Fitting a nanobody to a Lactobacillaceae tail assembly chaperone

The site on this tail assembly chaperone from Lactobacillaceae poses a problem of mixed chemistry. Its largely helical surface combines oily leucines and aromatic rings with amides and charged groups. A binder has to cover nonpolar surface while supplying partners for the polar atoms it takes away from water.

Target sequence: MLKLDLRNKDGKVEHFQETFVPALKLIEGLKLTPENFPDLDESDWMEKNAEFMASCFEDKSVTKQRILDGVAAWDFNKVFNTFNQQLFGIDPKKVAASESAEKKH

Starting nanobody: QVQLVESGGGLVQAGGSLRLSCVVSGSISSVNVMGWYRQAPGKQRELVAAITNEGVTYYVDSVKGRFTISKDNAKKTVYLQMNSLKPEDTADYFCNLRKFGSFRDQVWGQGTQVTVSS

This is the structural model for those sequences.
Amino acid sequence: MLKLDLRNKDGKVEHFQETFVPALKLIEGLKLTPENFPDLDESDWMEKNAEFMASCFEDKSVTKQRILDGVAAWDFNKVFNTFNQQLFGIDPKKVAASESAEKKH
Amino acid sequence: QVQLVESGGGLVQAGGSLRLSCVVSGSISSVNVMGWYRQAPGKQRELVAAITNEGVTYYVDSVKGRFTISKDNAKKTVYLQMNSLKPEDTADYFCNLRKFGSFRDQVWGQGTQVTVSS
């Protein structure tokens, strides 16, 4: 299941989810590498990542621009990380534990 | 600083096998997915296989049933077992590590050449 929370123009948080995402979307995400798109800079990549997230929702109101407007600038990387963890079926509790263990080194 | 070092490439006859290794050095936090990509001369780099922290594997159709990705967490190593090799598998093979948090959270190895002769 994908979940995405986006702030609207009124400052309220709207909740979006998808209960079915085709396995093809996993493969599409893994093919997004900077080496295949050498002309894209960092801002282009932020937009491309938002476009990919939007493409995983059948809800047409979830667009690239809606994501870029609805996620705080300082949260974008965290939101994208959480999104990819959900897309790949990765348990966030196990990821957080692994991060803490590695930081001890 | 995280570095990836591939090894195990070489020249092999069609139908043969090779095992690629990718050793991770340095500190890894939030590692979510590791994978193998390949690039033939004049072509774009393409996905071959990927493995998550949970051990879930993904393969592109052209290698399903012939290639196996696996990992050894104690050694910080990811493997690609390549069986029934074909001349079409000839490429530079690159290890990739993704930390999902930005589009820049990818690390690549230097590559290891695989050449499959007919």

All structures and outcomes here are computed rather than measured, so each statement about binding is a prediction from a modelled interface. Each variant is made from the best design so far, called the template, and compared with it. Positions run sequentially along each chain rather than by an antibody numbering scheme, and replacements are always in the binder.

1. What follows from A to V at position 50, in CDR2, together with F to L at position 100, in CDR3? A50 rests against target L30, while F100 contacts target N81, N84 and F88 and hydrogen-bonds to N81 through its backbone. Computed binding goes down, and the starting design remains the template. The variant has no reliable modelled placement, so neither replacement can be singled out.

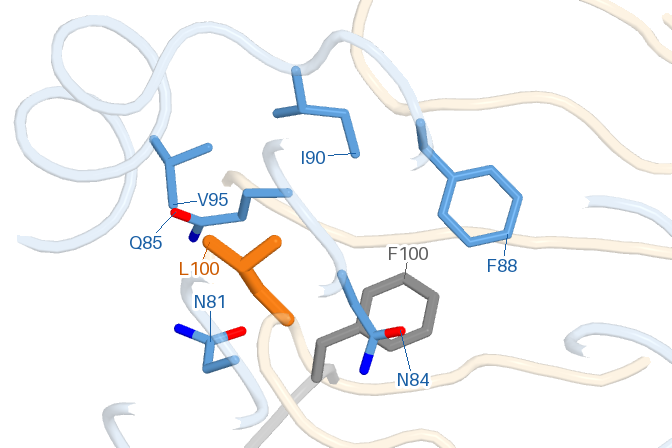
F to L at position 100, overlaid on the earlier pose near target N81, N84 and F88, with the old side chain gray, the new one orange and target residues blue. These views use one predicted model apiece and draw its polar contacts as dashes; a bond that most other predictions lack is treated as absent in the text.

2. How does Y to D at position 58 fare, where the CDR2 tyrosine lies against target L26? The variant scores below the template and is dropped. Its position on the target is uncertain, but a short, charged carboxylate is probably a poor substitute for a ring that covers a leucine.

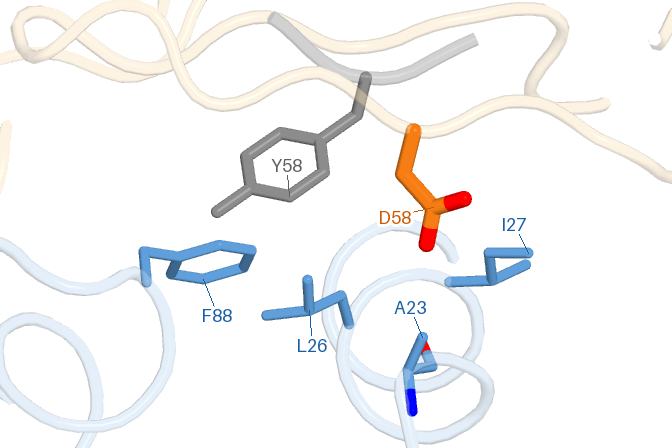
Y to D at position 58, with target A23, L26, I27 and F88.

3. What happens with Q to G at position 106, a CDR3 residue that only grazes target L32, T33 and P34? The modelled interaction gets weaker, so the glutamine stays. No dependable pose emerges to explain this. Glycine may loosen the loop, or those light contacts may matter more than they appear to.

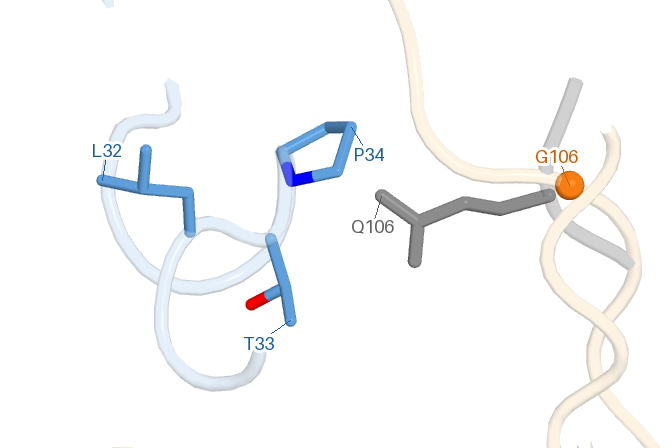
Q to G at position 106, overlaid on the earlier pose beside target L32, T33 and P34.

4. What about G to T at position 101 with Q to E at position 106? In CDR3, G101 brushes target N77 and N81, and Q106 skims target L32 through P34. Computed binding goes up, and both replacements enter the template. The T101 backbone hydrogen-bonds to target N81, while E106 hydrogen-bonds to target T33 and lies against P34. Binder R45 gains a salt bridge to target E35, and binder R98 a hydrogen bond to the backbone of target G29, although some packing on target N81, F88 and I90 is lost. The richer polar network plausibly accounts for the gain, which belongs to the pair.

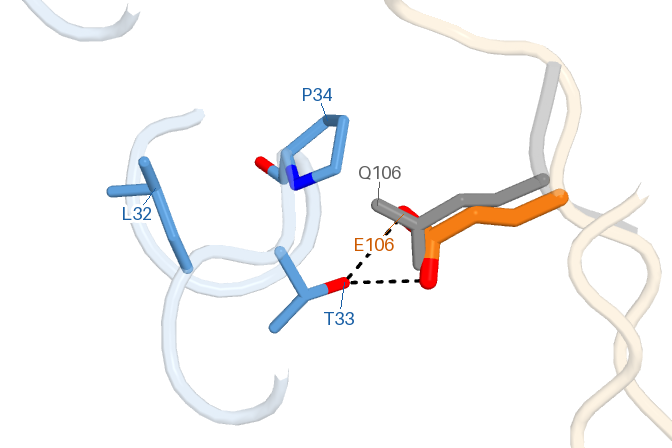
Q to E at position 106, with target L32, T33 and P34.

5. What is the effect of E to G at position 106, given the glutamate's contacts with target T33 and P34? The replacement is predicted to destabilize the complex, and E106 is retained. Glycine makes no lasting contact, and the salt bridge from binder R45 to target E35 disappears. Other contacts form, including binder Y37 against target T33, but apparently do not compensate. The glutamate may both grip the target and help position its neighbours.

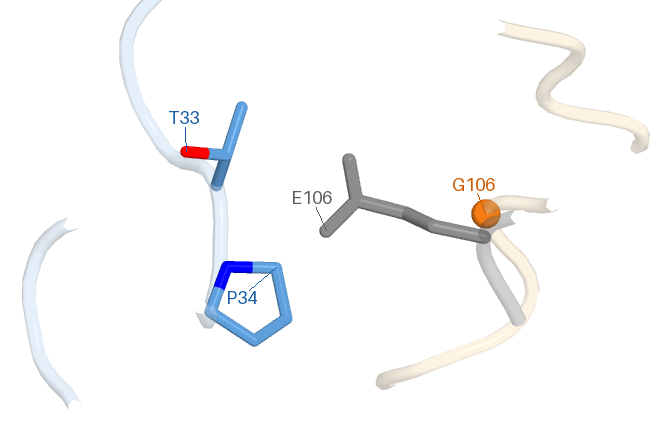
E to G at position 106, with target T33 and P34.

6. Where does Y to I at position 58 lead, with the tyrosine now touching target L26, L30 and F88? The modelled interaction gets stronger, and I58 is carried forward. Isoleucine touches the same residues, while binder L47 loses contact with target K31. The partners at position 58 are unchanged, so the likely difference is fit: a compact, branched hydrocarbon may suit this oily patch better than a ring bearing a hydroxyl.

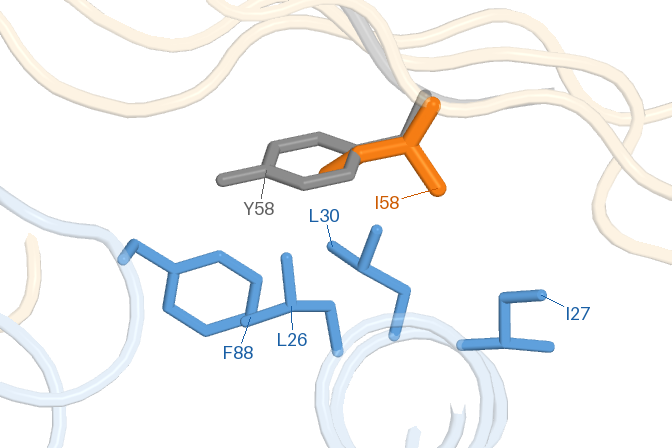
Y to I at position 58, with target L26, I27, L30 and F88.

7. What does F to G at position 103 do? This CDR3 phenylalanine lies against target W45, M46, N49, F76 and F80, and its backbone hydrogen-bonds to W45. Computed binding is about the same, and the template keeps F103. The glycine backbone bonds to target N81, the backbone of binder F100 switches from target N81 to Q85, and binder R104 loses its bond to target L40. A rearranged loop may recover roughly what the missing ring supplied.

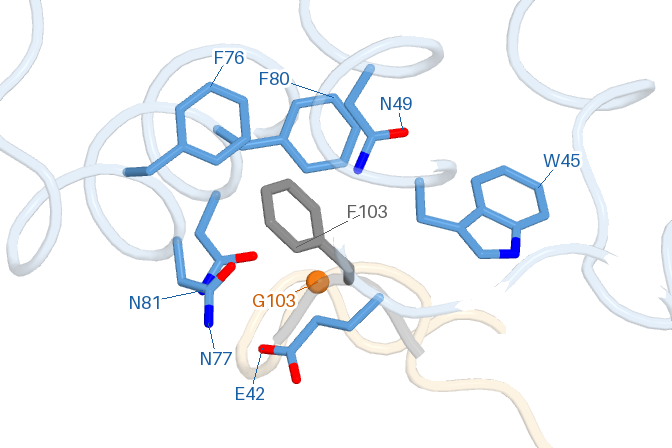
F to G at position 103, with target W45, N49, F76, F80 and N81.

8. How do R to L at position 98, F to M at position 100 and R to H at position 104 act together in CDR3? R98 hydrogen-bonds to the target backbone at G29, L30 and L32, and F100 contacts target N81, N84, F88 and I90. R104 bonds to the backbone of target L40, pairs with E42 and leans on W45. The variant scores far below the template and is discarded, with no trustworthy pose. Leucine cannot donate arginine's side-chain hydrogen bonds and histidine has a shorter reach, so lost polar contacts are a reasonable suspect, though no single replacement is isolated.

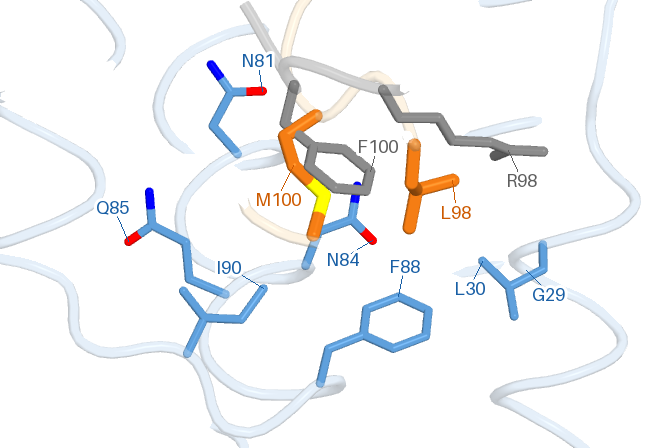
F to M at position 100 and R to L at position 98, with target G29, L30, N81, F88 and I90.

9. What comes of I to F at position 28, a CDR1 site with no persistent target contact in this template? The variant scores level with the template and is not adopted. Phenylalanine also finds no steady partner, which probably explains the indifference. Elsewhere, binder S29 gains a hydrogen bond to target S98 and binder A50 leaves target L30.

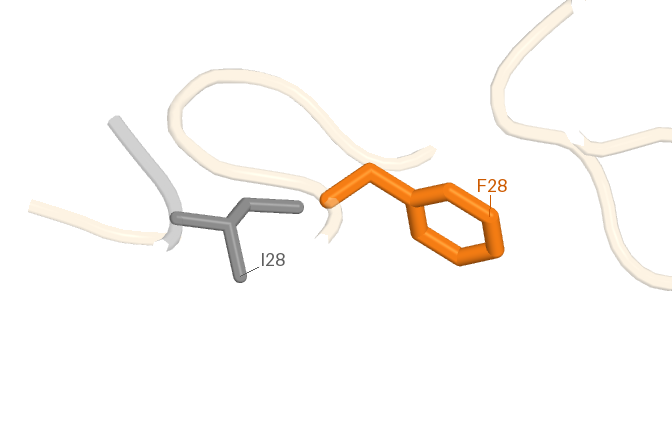
I to F at position 28, with the old binder overlaid on the new pose and no target residue near enough to draw.

10. How does the patch of target L26, L30 and F88, all touched by binder I58, respond to I to W at position 58? Computed binding goes down, so isoleucine stays. Tryptophan reaches target L26 and F88 but misses L30. Binder L47 shifts from target I27 to K31, and binder R45 loses its salt bridge to target E35. The broad indole seems to displace the neighbouring framework, suggesting that shape matters here as well as oiliness.

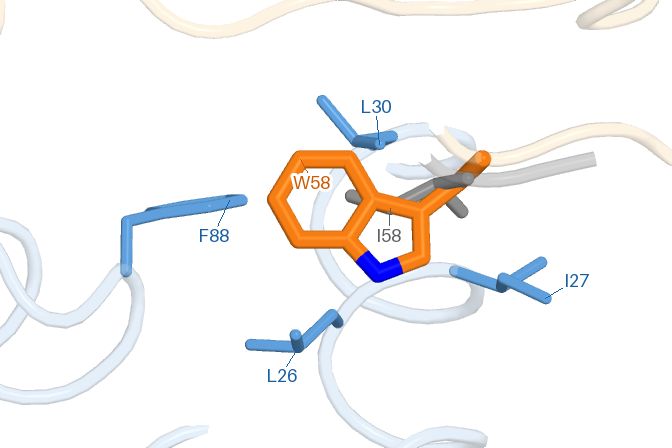
I to W at position 58, with target L26, I27, L30 and F88.

11. What results from F to L at position 103, R to K at position 104 and E to Y at position 106? F103 covers the target patch around W45 and F80, R104 engages target L40, E42 and W45, and E106 meets target T33 and P34. The modelled interaction gets weaker, and the template stands. L103 preserves the phenylalanine's contacts, but K104 only grazes target E42. Y106 lies on target T33 and P34 and bonds to the L32 backbone, while binder R45 loses target E35. Diminished charge pairing may outweigh new contacts from binder Y37 and W108, but the replacements' shares cannot be separated.

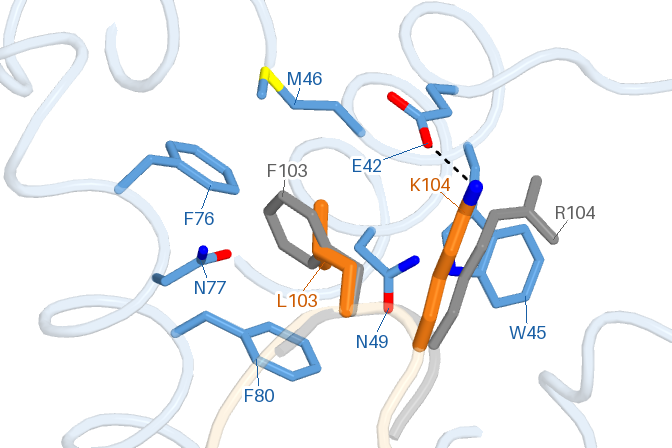
F to L at position 103 and R to K at position 104, with target E42, W45, M46, N49 and F80.

12. What about S to V at position 30, N to S at position 53 and F to L at position 100? S30 in CDR1 and N53 in CDR2 have no steady partners, whereas F100 touches target N81, N84, F88 and I90. The combination is predicted to stabilize the complex and becomes the template. V30 and S53 lightly touch target S98 and I90, respectively. L100 keeps target F88 and I90, and its backbone hydrogen bond moves from N81 to Q85. Binder V31 gains target K94 and binder T101 bonds to target E102, while binder F103 leaves target W45. The loops may settle better as a group. Leucine cannot take the credit alone, particularly as it also appears in the lower-scoring first variant.

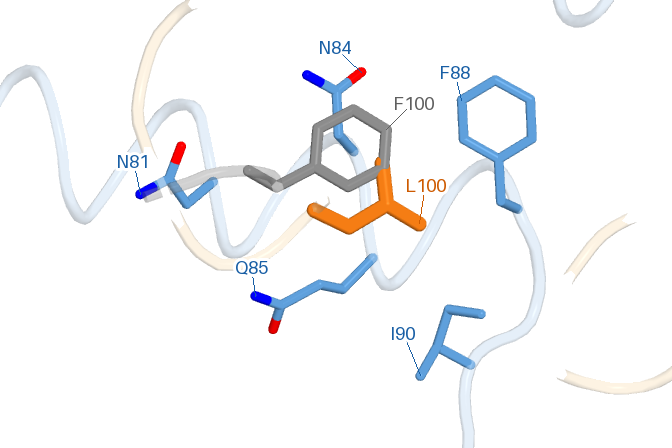
F to L at position 100, with target N81, N84, Q85, F88 and I90.

13. What is the effect of S to A at position 102, where the CDR3 serine just reaches target N81? Computed binding holds steady, and the serine is kept. Alanine makes the same glancing contact, which suggests that the hydroxyl contributes little.

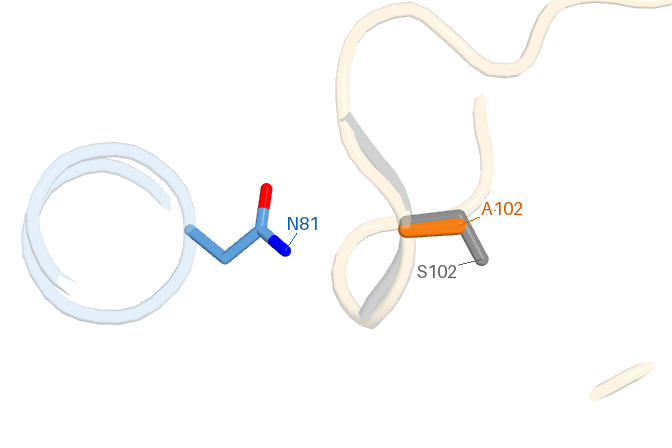
S to A at position 102, with target N81.

14. How does F to H at position 103 fare, now that the ring rests on target N77 and F80? The modelled interaction is essentially unchanged, and the template stays. Histidine keeps target N77 but not F80, and binder V31 loses target K94. Tolerance of a more polar ring suggests that the phenylalanine's oily contact brings little net benefit.

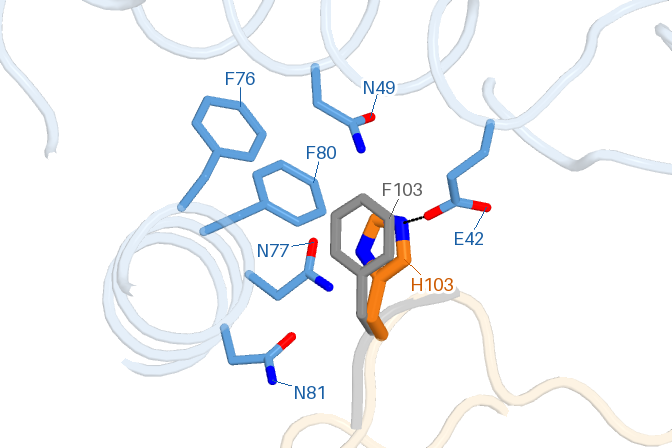
F to H at position 103, with target N49, F76, N77, F80 and N81.

15. What follows from S to A at position 53, where serine skims target I90? The variant scores about even with the template, which retains S53. Alanine has no stable contact, and binder V31 trades target K94 for Q85. The position appears peripheral enough to accept either small side chain.

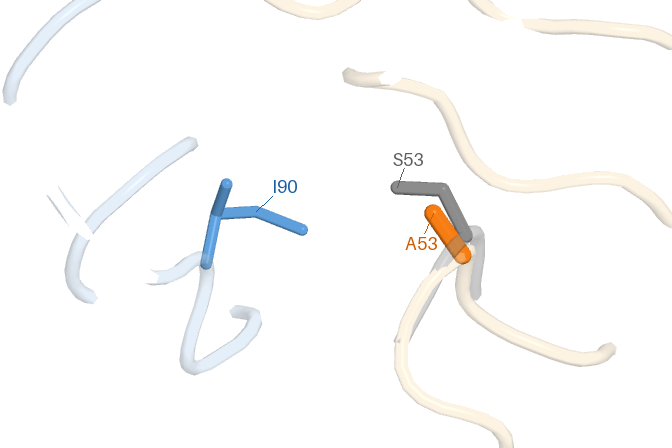
S to A at position 53, with target I90.

16. What happens with T to N at position 52 and E to W at position 106? T52, in CDR2, sits against target F88, and E106 hydrogen-bonds to target T33. Computed binding goes down sharply, and neither replacement is kept. N52 bonds to the backbone of target F88 and touches I90, while W106 spreads over target L32, T33 and P34. Binder R45 loses its salt bridge to target E35, and binder E54 leaves target I90. Added packing may be a poor exchange for the polar network, although the contacts do not fully explain so large a fall or assign it to one replacement.

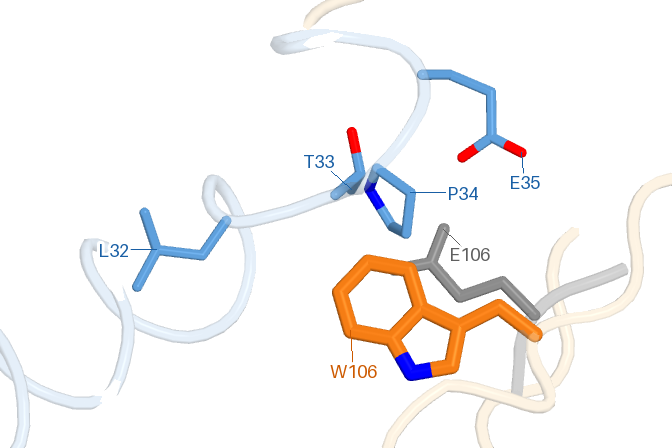
E to W at position 106, with target L32, T33, P34 and E35.

17. Where does R to S at position 104 lead, when the arginine forms a salt bridge with target E42 and lies on W45? Predicted stability hardly moves, and R104 stays. Serine only brushes target N49, F80 and N81, but binder F103 gains a backbone bond to target N81 and contact with N84. These adjustments may offset the loss, or the E42 salt bridge may be worth little.

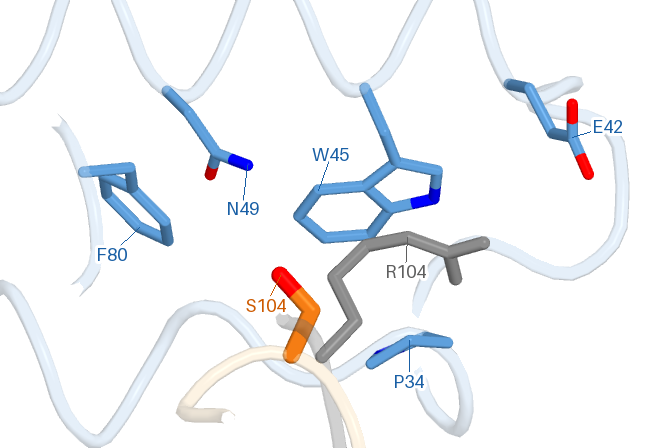
R to S at position 104, with target P34, E42, W45, N49 and F80.

18. What does F to G at position 103 do in the present template, where the ring touches target N77 and F80? The variant scores above the template and replaces it. The glycine backbone hydrogen-bonds to target N81. Binder R104 gives up target E42 and bonds to the target backbone at G29 and L32, while binder E54 comes close to the like-charged target D91. Removing the ring plausibly lets the arginine reach a better site. Those arginine bonds are not gained in variant 7, which may explain why the same replacement is neutral there.

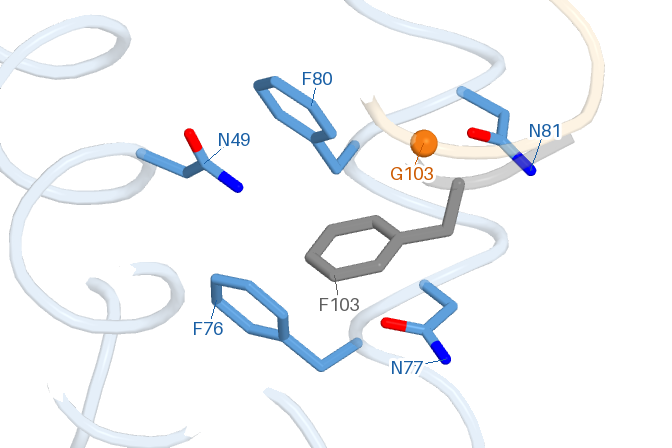
F to G at position 103, with target N49, F76, N77, F80 and N81.

The last variant is the best overall, with a confidently modelled interface and predicted binding far above that of the start. It differs from the starting nanobody by carrying V30, S53, I58, L100, T101, G103 and E106.

Final nanobody: QVQLVESGGGLVQAGGSLRLSCVVSGSISVVNVMGWYRQAPGKQRELVAAITSEGVTIYVDSVKGRFTISKDNAKKTVYLQMNSLKPEDTADYFCNLRKLTSGRDEVWGQGTQVTVSS

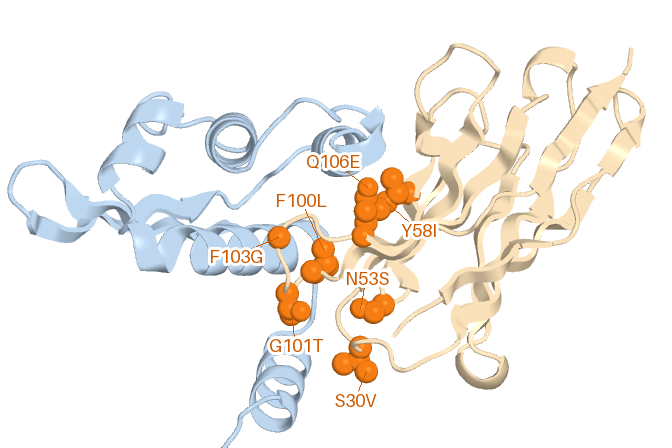
The whole final complex, with the target pale blue, the binder pale orange and side chains that differ from the start as orange spheres.

For the target's oily surface, the predictions favor medium-sized aliphatic side chains. Binder I58 covers target L26, L30 and F88, and scores above tyrosine and tryptophan, while aspartate scores below tyrosine. Binder L100, adopted as part of a group, covers target F88 and I90. Binder V31, V33, L47 and T52 complete this packing.

For the polar surface, they favor long hydrogen-bond donors and well-placed charges. Binder R98 and R104 reach the target backbone around G29 to L32, binder E106 bonds to target T33, and framework R45 pairs with target E35. In the final loop, glycine is favored at binder position 103, where its backbone joins that of T101 in bonding to target N81. Binder positions 28, 53 and 102 tolerate the single replacements tried.

The predictions argue against an acid or a bulky ring at position 58, against glycine at 106, and against the combinations that put an aromatic residue at 106 or remove both CDR3 arginines. They also favor judging each CDR3 replacement alongside its neighbours, since a change that is neutral in one template can raise computed binding in another.